Mutating a minibinder against a mycobacterial DUF732 protein

The target is the DUF732 domain-containing protein from Mycobacterium paragordonae.

Target sequence: MVAGSAYADPVENAPADGVDTSSPSYQLGYHQTFSDYEIVASRMRAEGFGLEDIEISGRVDAVCANEAQSVQSTPELTGPEFMRGCADAVESLVQAKIAS

Starting binder sequence: NEDLEYEVEIIVEAVREILEKLAEKFSDPEIDKKIRNIKILIRLLIEAAEEEQEEEERGNEERREEARRAIKKLIRILLQQLIELIREAARQ

Predicted starting complex, target first:
């Protein structure tokens, strides 16, 4: 019997580095980052910016540090699993051609 | 010889002060999200200003003018989002 059969994303259930992608910290880091940049990119595209103008893949550490600093109500959720979720969101944004 | 980087610095500092005050007064998730989005726009604006300076130093006038246009567009987006944030905060 499989409990929790709904998956949130295509990543493995138990990544090799031991990060739990179902954890609240990972999920917050992933979804906050993805949502923030999806919205900002949409606003920029409405003004005629292209994909190359939304560059984040070369600055993942800075992007994710800023996302972590922005978490006010649950600062305990901004540890290593948050950072992994955020980095994965950056990769997803690049693969989806929302950012570069 | 326009000093657009200086204008960006003034705008960024003023907006950051406004964001800090709103973050202290409100704990609403929608306000927090708008604040995060404006902070992202601030970083992109700073990067565009740095790019404009780098292309000026390289003597690449075409790329410099592209960066200047990007700066002006980012300021417009930033101010529109700031107005929306202030209006949302006023409804609280």
């Amino acid at each position: 019997m499989v409990a929790g059969s709904a998956y949130a994303d295509p990543v493995e259930n138990a990544p090799a580095d031991g990060v739990d992608t179902s954890s609240p910290s990972y999920q917050l880091g992933y979804h906050q980052t993805f949502s923030d940049y999806e919205i900002v990119a949409s606003r920029m595209r409405a003004e005629g910016f292209g994909l190359e103008d939304i560059e984040i893949s070369g600055r993942v550490d800075a992007v994710c540090a800023n996302e972590a600093q922005s978490v006010q109500s649950t600062p305990e959720l901004t540890g290593p699993e948050f950072m992994r979720g955020c980095a994965d969101a950056v990769e997803s944004l690049v693969q989806a051609k929302i950012a570069s | 010889n326009e000093d657009l980087e200086y204008e960006v610095e003034i705008i960024v500092e003023a907006v950051r002060e406004i964001l800090e005050k709103l973050a202290e007064k409100f704990s609403d998730p929608e306000i927090d999200k708008k604040i995060r989005n404006i902070k992202i726009l601030i970083r992109l604006l700073i990067e565009a200003a740095e790019e404009e300076q780098e292309e000026e130093e390289r003597g690449n006038e075409e790329r410099r003018e592209e960066a200047r246009r990007a700066i002006k567009k980012l300021i417009r987006i930033l101010l529109q989002q700031l107005i929306e944030l202030i209006r949302e905060a006023a409804r609280q």

All structures and binding effects described here are computed rather than measured.

Can the I40->V + R43->E mutant out-bind its parent, the starting design?

Result: No, it is predicted to fall far short. In the parent's second helix, I40 rests against target D36, Y37 and V40, while R43 hydrogen-bonds to target Y37 and touches N66. The mutant has no reliable docked structure. A smaller hydrophobic side chain and a reversed charge could each be responsible, and neither mutation is kept.

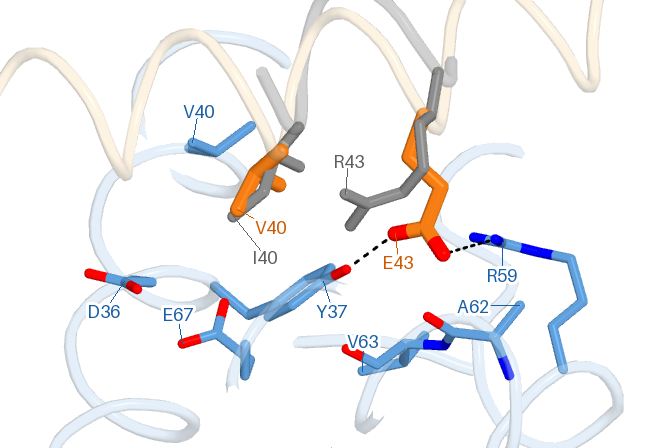
I40->V + R43->E near target D36, Y37, V40 and R59, with old side chains gray, new ones orange and target residues blue. In every panel, a dashed line is a polar contact in that particular model; the description keeps to bonds found in a majority of the models.

Is R36->H + I40->F a better binder, a worse binder, or equivalent?

Result: A far worse binder, by prediction. Binder R36, also in helix 2, forms a salt bridge with target D36 and lies against Q32 and S70. Histidine is shorter and mostly uncharged, while phenylalanine may crowd the space that binder I40 fills. The mutant cannot be placed with confidence, so both explanations are inferences.

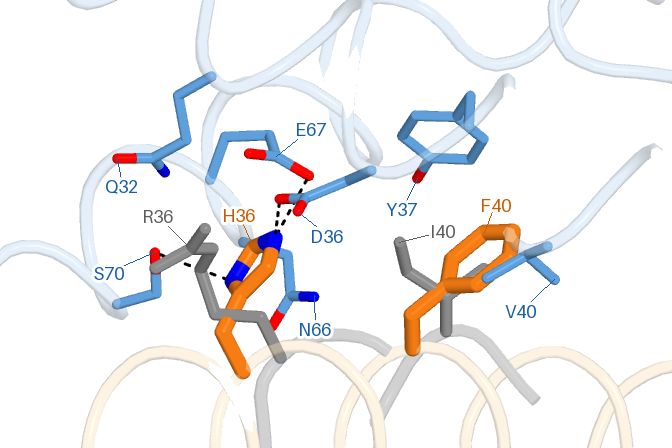
R36->H + I40->F beside target Q32, D36, Y37 and V40.

Would R36->N + N37->Y be a step backward for this binder?

Result: Yes, modelled binding worsens sharply, and no dependable complex emerges. Asparagine lacks the charge and reach that pair binder R36 with target D36. Tyrosine adds a large ring where the binder's small N37 meets target V40, which may compound the damage.

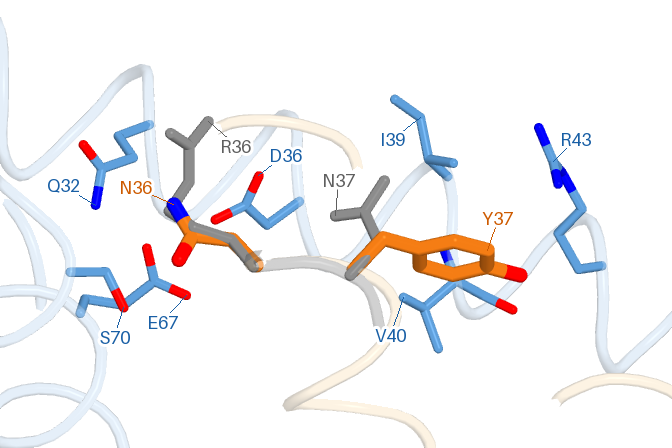
R36->N + N37->Y, overlaid on the parent's pose, near target D36, I39 and V40.

In which direction does E47->L + E84->D shift affinity for the target?

Result: Downward; predicted affinity drops steeply. The parent has salt bridges from its E47 in helix 2 to target R59, and from its E84 in helix 3 to target R43. Leucine removes one acid and aspartate shortens the other. Weaker charge pairing may be why the mutant finds no convincing position.

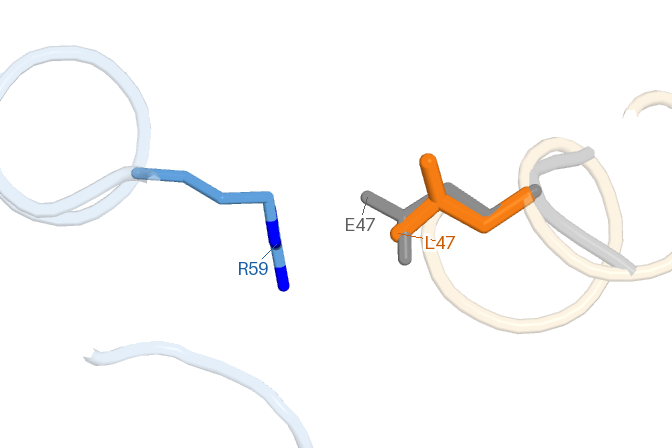
Binder E47->L, overlaid on the parent's pose, beside target R59.

Can R43->Y + R76->G bind more tightly than the parent?

Result: No, it falls well short in the prediction, with its placement uncertain. Tyrosine may not reproduce the hydrogen bond from binder R43 to target Y37. Glycine removes the side chain that pairs binder R76 with target E47, and its flexibility could also loosen helix 3.

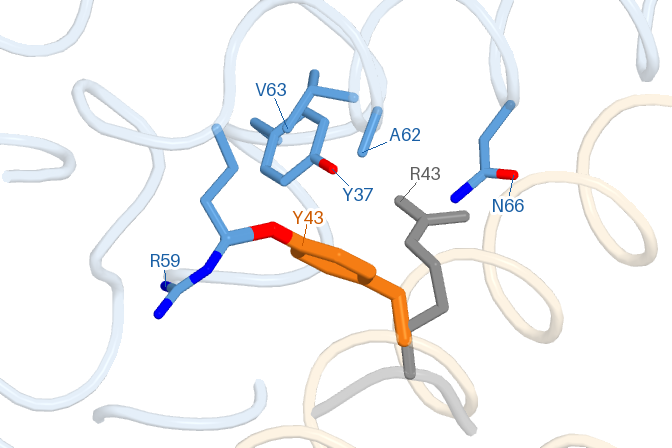
Binder R43->Y near target Y37, R59 and N66.

How does I40->D + L44->M compare: better, worse, or equivalent?

Result: Much worse in computed binding, with no trustworthy pose. Aspartate puts a negative charge where binder I40 touches the acidic D36 and largely nonpolar Y37 and V40 of the target, probably a poor match. Replacing binder L44, which meets target M44, with methionine is chemically milder, but its effect cannot be separated.

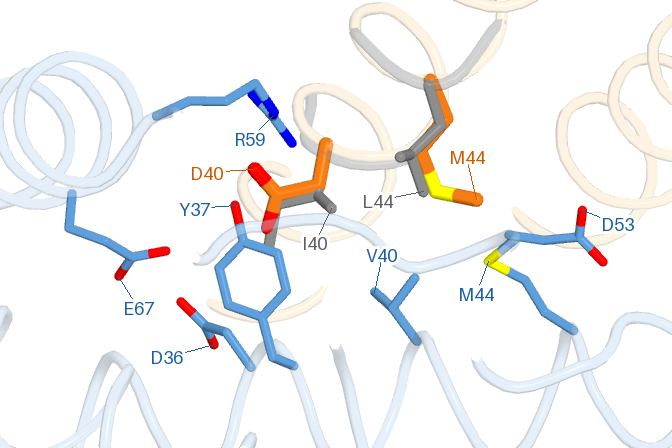
I40->D + L44->M, superposed on the parent's pose, near target D36, Y37, V40 and M44.

Would R43->M + K73->M set the binder back?

Result: Yes, predicted binding worsens greatly. Binder K73, in helix 3, hydrogen-bonds to the backbone of target E47 and lies along F49, while binder R43 hydrogen-bonds to target Y37. Methionine offers a long side chain but can donate neither bond, which may explain the lack of a well-defined complex.

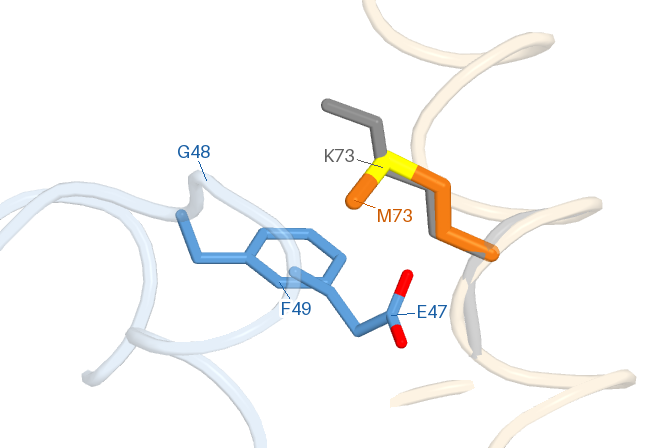
K73->M, superposed on the parent's pose, beside target E47, G48 and F49.

Which way does affinity move with R36->V + K73->R?

Result: Downward; it is expected to drop a long way, and the docking is unreliable. Valine cannot replace the salt bridge from binder R36 to target D36, and it is less suited to a helix. Arginine preserves the charge at binder position 73, though its broader tip may fit differently against target E47 and F49.

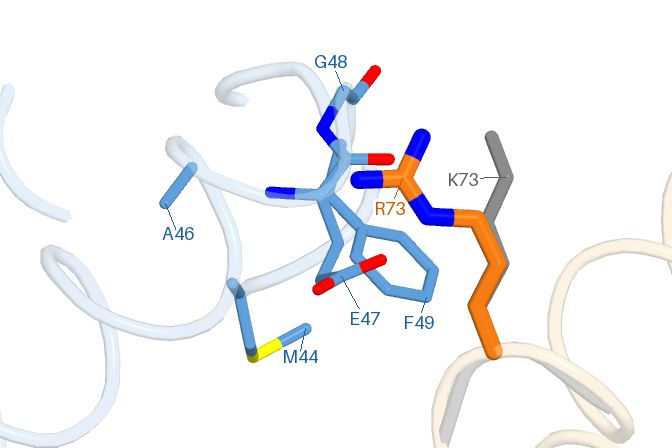
K73->R, laid over the parent's pose, near target E47, G48 and F49.

Can R36->Y + I77->K out-bind the parent?

Result: No, computed binding is far weaker, with no clear bound arrangement. Binder I77 nestles among target R43, M44, E47 and F49, and lysine would bring a charge into this partly hydrophobic patch. Tyrosine at binder position 36 also gives up the charge that complements target D36. Either could be costly.

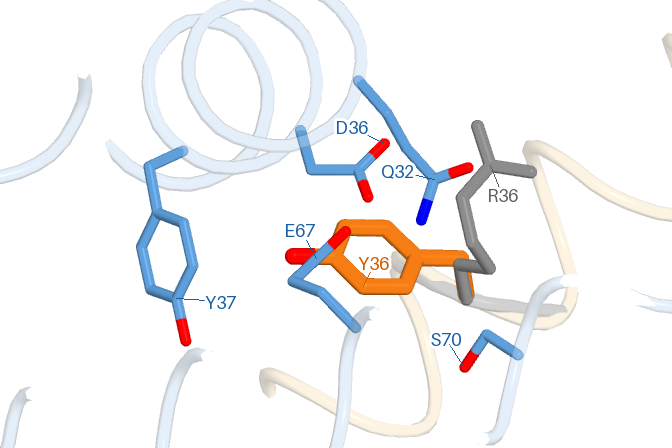
R36->Y, laid over the parent's pose, near target Q32, D36 and S70.

Does E47->V + I77->S make a better, worse, or equivalent binder?

Result: A much worse binder is predicted, and its position is unresolved. Valine cannot form the salt bridge from binder E47 to target R59. Small, polar serine probably covers little of the surface around target M44 and F49 that binder I77 occupies.

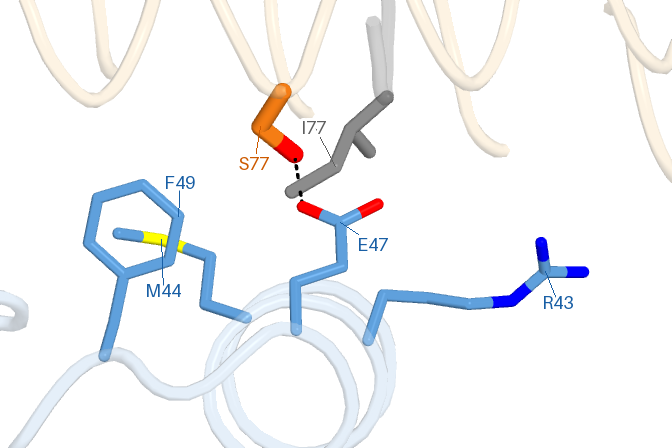
I77->S among target R43, M44, E47 and F49.

Is R36->L + E47->N a step backward?

Result: Yes, a large one in modelled binding. Both mutations neutralize helix 2 residues that form salt bridges, with target D36 and R59 respectively. No credible pose remains, which suggests that at least one of these charges matters. The starting design is still the parent.

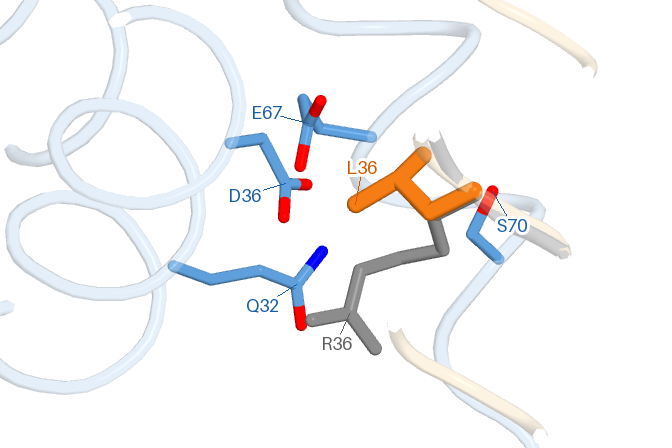
R36->L, overlaid on the parent's pose, near target Q32, D36 and S70.

In which direction does A70->K + L82->V move affinity?

Result: Upward; predicted affinity rises greatly, and this mutant becomes the parent. Binder A70, in helix 3, touches target F49. Lysine keeps that contact and reaches target D53 to form a salt bridge, so its hydrocarbon stem and charged tip both suit the site. Elsewhere, binder D32 now touches target Q72, and binder R43 moves its hydrogen bond from target Y37 to N66. Binder position 82 has no lasting target contact before or after. K70 is therefore the likelier cause, although the mutations are not tested separately.

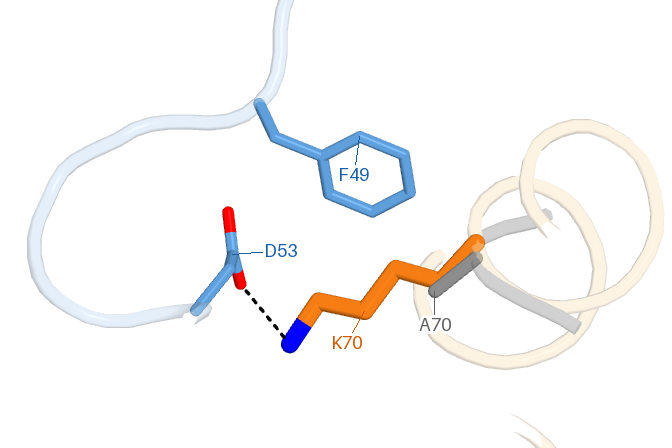
A70->K beside target F49 and D53.

Can L44->A + R76->F out-bind this new parent?

Result: No, it is predicted to fall far behind and cannot be docked reliably. Alanine removes most of the side chain that binder L44 sets against target M44. Phenylalanine cannot replace the salt bridge from binder R76 to target E47, so both packing and charge pairing probably suffer.

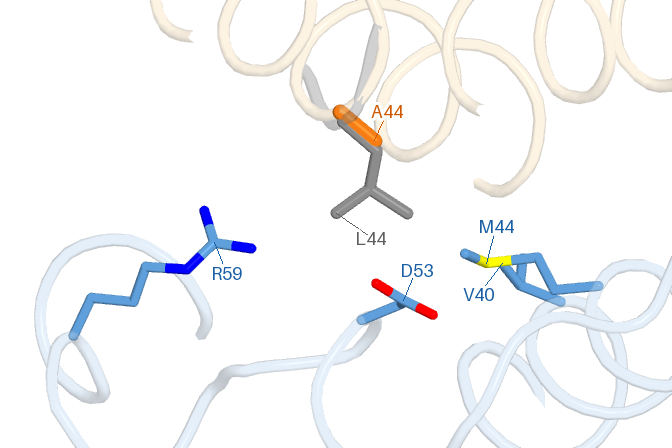
L44->A, superposed on the parent's pose, near target V40, M44 and R59.

Is N37->K + R76->A better, worse, or equivalent?

Result: Far worse in predicted binding, with no settled pose. Binder N37 touches target V40, and a lysine there might be repelled by nearby target R43. Alanine at binder position 76 also forfeits the salt bridge to target E47.

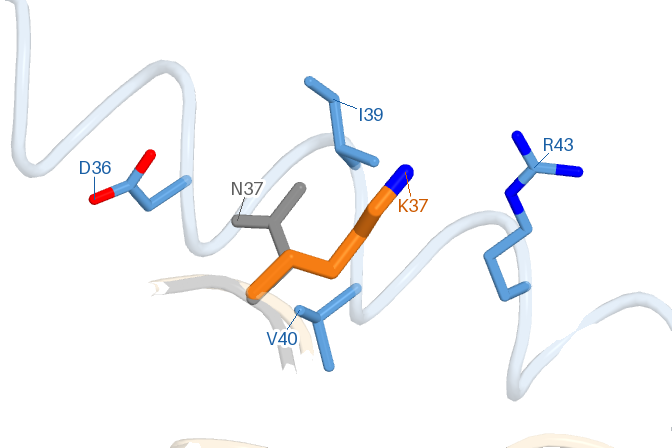
N37->K, laid over the parent's pose, near target D36, V40 and R43.

Would D32->Q + I77->W be a step backward?

Result: Yes, computed binding worsens greatly. Binder W77 still touches target R43 and M44 but loses the isoleucine's contacts with target E47 and F49. In helix 2, binder Q32 only grazes target Q72. The salt bridges from binder R76 and E84 disappear, as does the contact between binder L41 and target V40. This wider disruption suggests that the bulky tryptophan holds its neighbors away from the target.

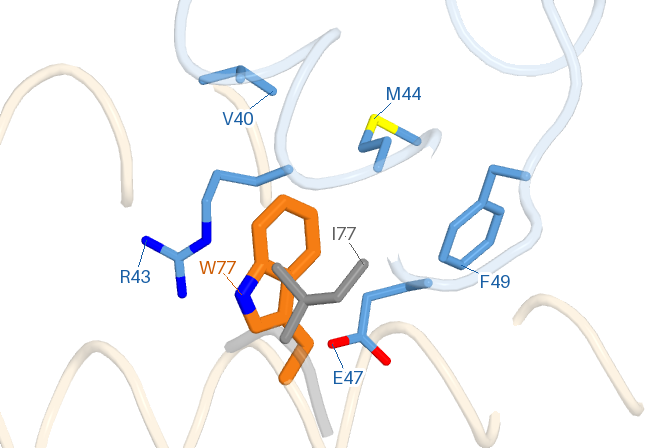
I77->W among target V40, R43, M44, E47 and F49.

Which way does K33->R + E47->F shift affinity?

Result: Downward; affinity is predicted to drop. Binder F47 lies against target R59, A62 and V63 but gives up the salt bridge to R59. Binder R33 hardly reaches target I39, on which the lysine rests. Binder K70 still touches target D53 without forming a salt bridge, binder R43 loses its hydrogen bond to target N66, and binder D32 leaves target Q72. The new packing apparently does not repay these losses.

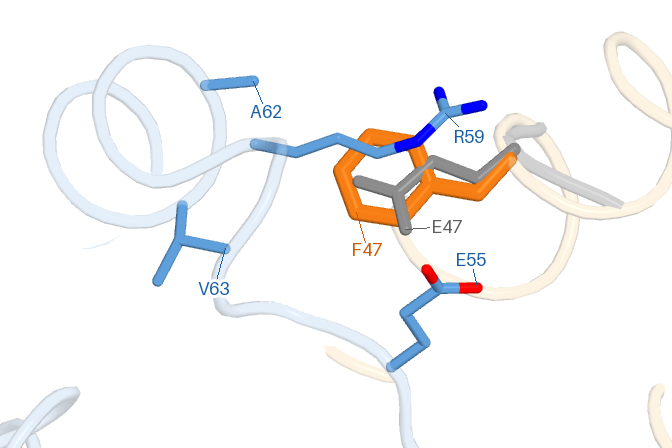
Binder E47->F near target R59, A62 and V63, with the parent laid onto the mutant's pose.

Can I40->L + R76->E bind better than the parent?

Result: No, it falls far short in the prediction. Leucine at binder position 40 touches the same target residues as isoleucine: D36, Y37 and V40. Binder E76, however, puts a negative charge next to target E47 in place of a salt bridge. Binder K70 gains packing against target D53, and binder D32 loses target Q72. Repulsion is the most plausible cause, though a cost from leucine cannot be excluded.

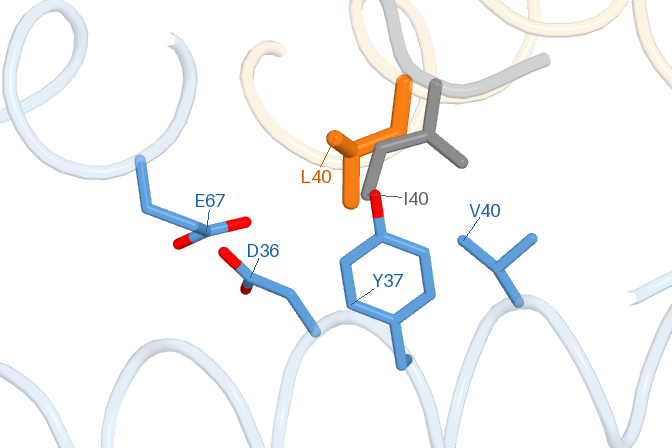
I40->L beside target D36, Y37, V40 and E67.

Is E55->Q + I77->V a better binder, a worse one, or equivalent?

Result: A better binder by prediction, and both mutations carry forward. Binder V77 keeps contact with target R43 and E47 but no longer reaches M44 or F49. Meanwhile, binder L41 gains contact with target M44, and binder Q80 hydrogen-bonds to target E47. The smaller side chain may let these neighbors settle closer. Binder position 55, in helix 2, makes no persistent target contact in either form, but removing its charge could also contribute.

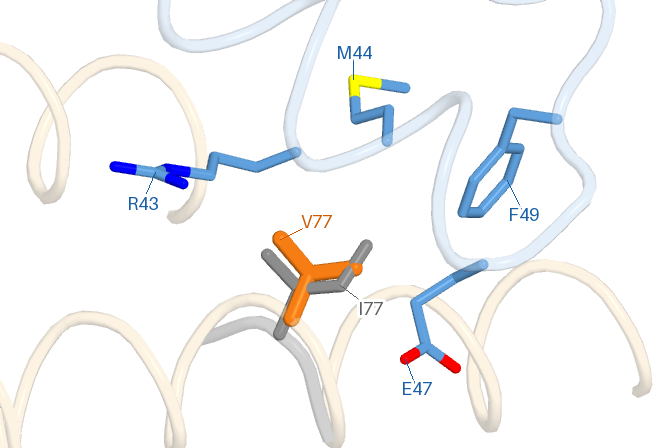
I77->V among target R43, M44, E47 and F49.

Would L44->K + E47->L be a step back from this parent?

Result: Yes, predicted binding worsens sharply, and no reliable complex is found. Lysine brings a charge to the hydrophobic contact with target M44, while leucine removes the binder's acidic partner for target R59. Together they may leave this stretch of helix 2 too positive for the surface it faces.

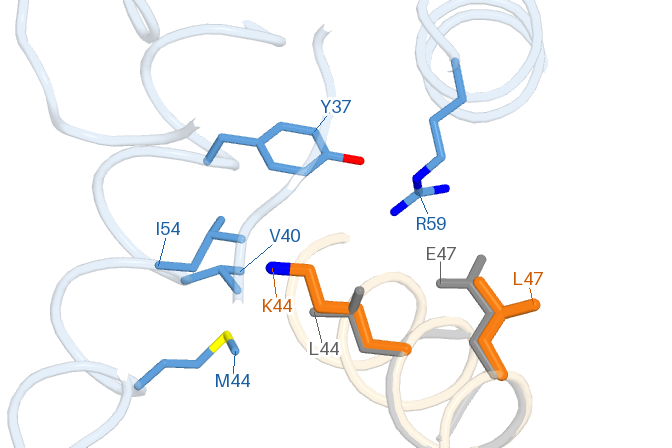
Binder L44->K + E47->L, overlaid on the parent's pose, near target V40, M44 and R59.

The best design overall carries A70->K + L82->V and E55->Q + I77->V. It is predicted to bind far better than the starting design, and its interface is modelled with confidence.

Final binder sequence: NEDLEYEVEIIVEAVREILEKLAEKFSDPEIDKKIRNIKILIRLLIEAAEEEQEQEERGNEERREEARRKIKKLIRVLLQQVIELIREAARQ

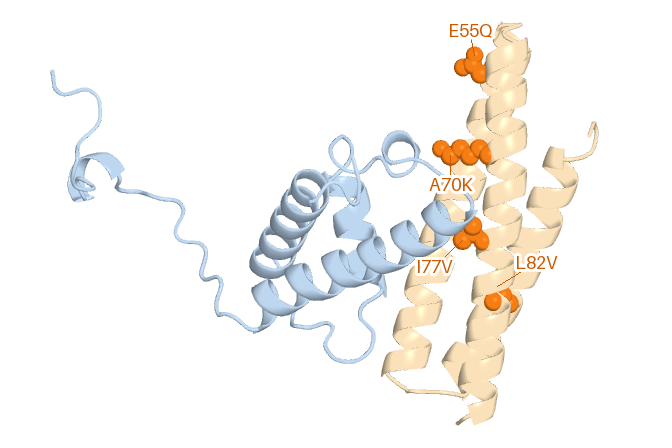
The whole final complex, with the target pale blue, the binder pale orange and the side chains that differ from the start as orange spheres.

What does this target want from a binder? The predictions favor two helices presenting modestly sized hydrophobic side chains: binder I40 against target Y37 and V40, L41 against target V40 and M44, L44 against target M44, and L74 against target F49. At binder position 77 they favor valine or isoleucine, whereas mutants containing tryptophan, lysine or serine fare much worse.

Around this core, they favor complementary charges. Binder R36, K70 and R76 pair with target D36, D53 and E47, respectively, and binder E47 and E84 pair with target R59 and R43. Long polar side chains complete the rim, with binder R43 on target N66, binder K73 on target F49 and binder Q80 hydrogen-bonded to target E47.

Because every mutant contains two mutations, preferences at single positions remain inferences. Taken together, the predictions favor keeping the salt bridges intact, and they argue against neutralizing or reversing those charges, placing charged residues at binder positions 40, 44 or 77, or putting large aromatic rings at 40 or 77.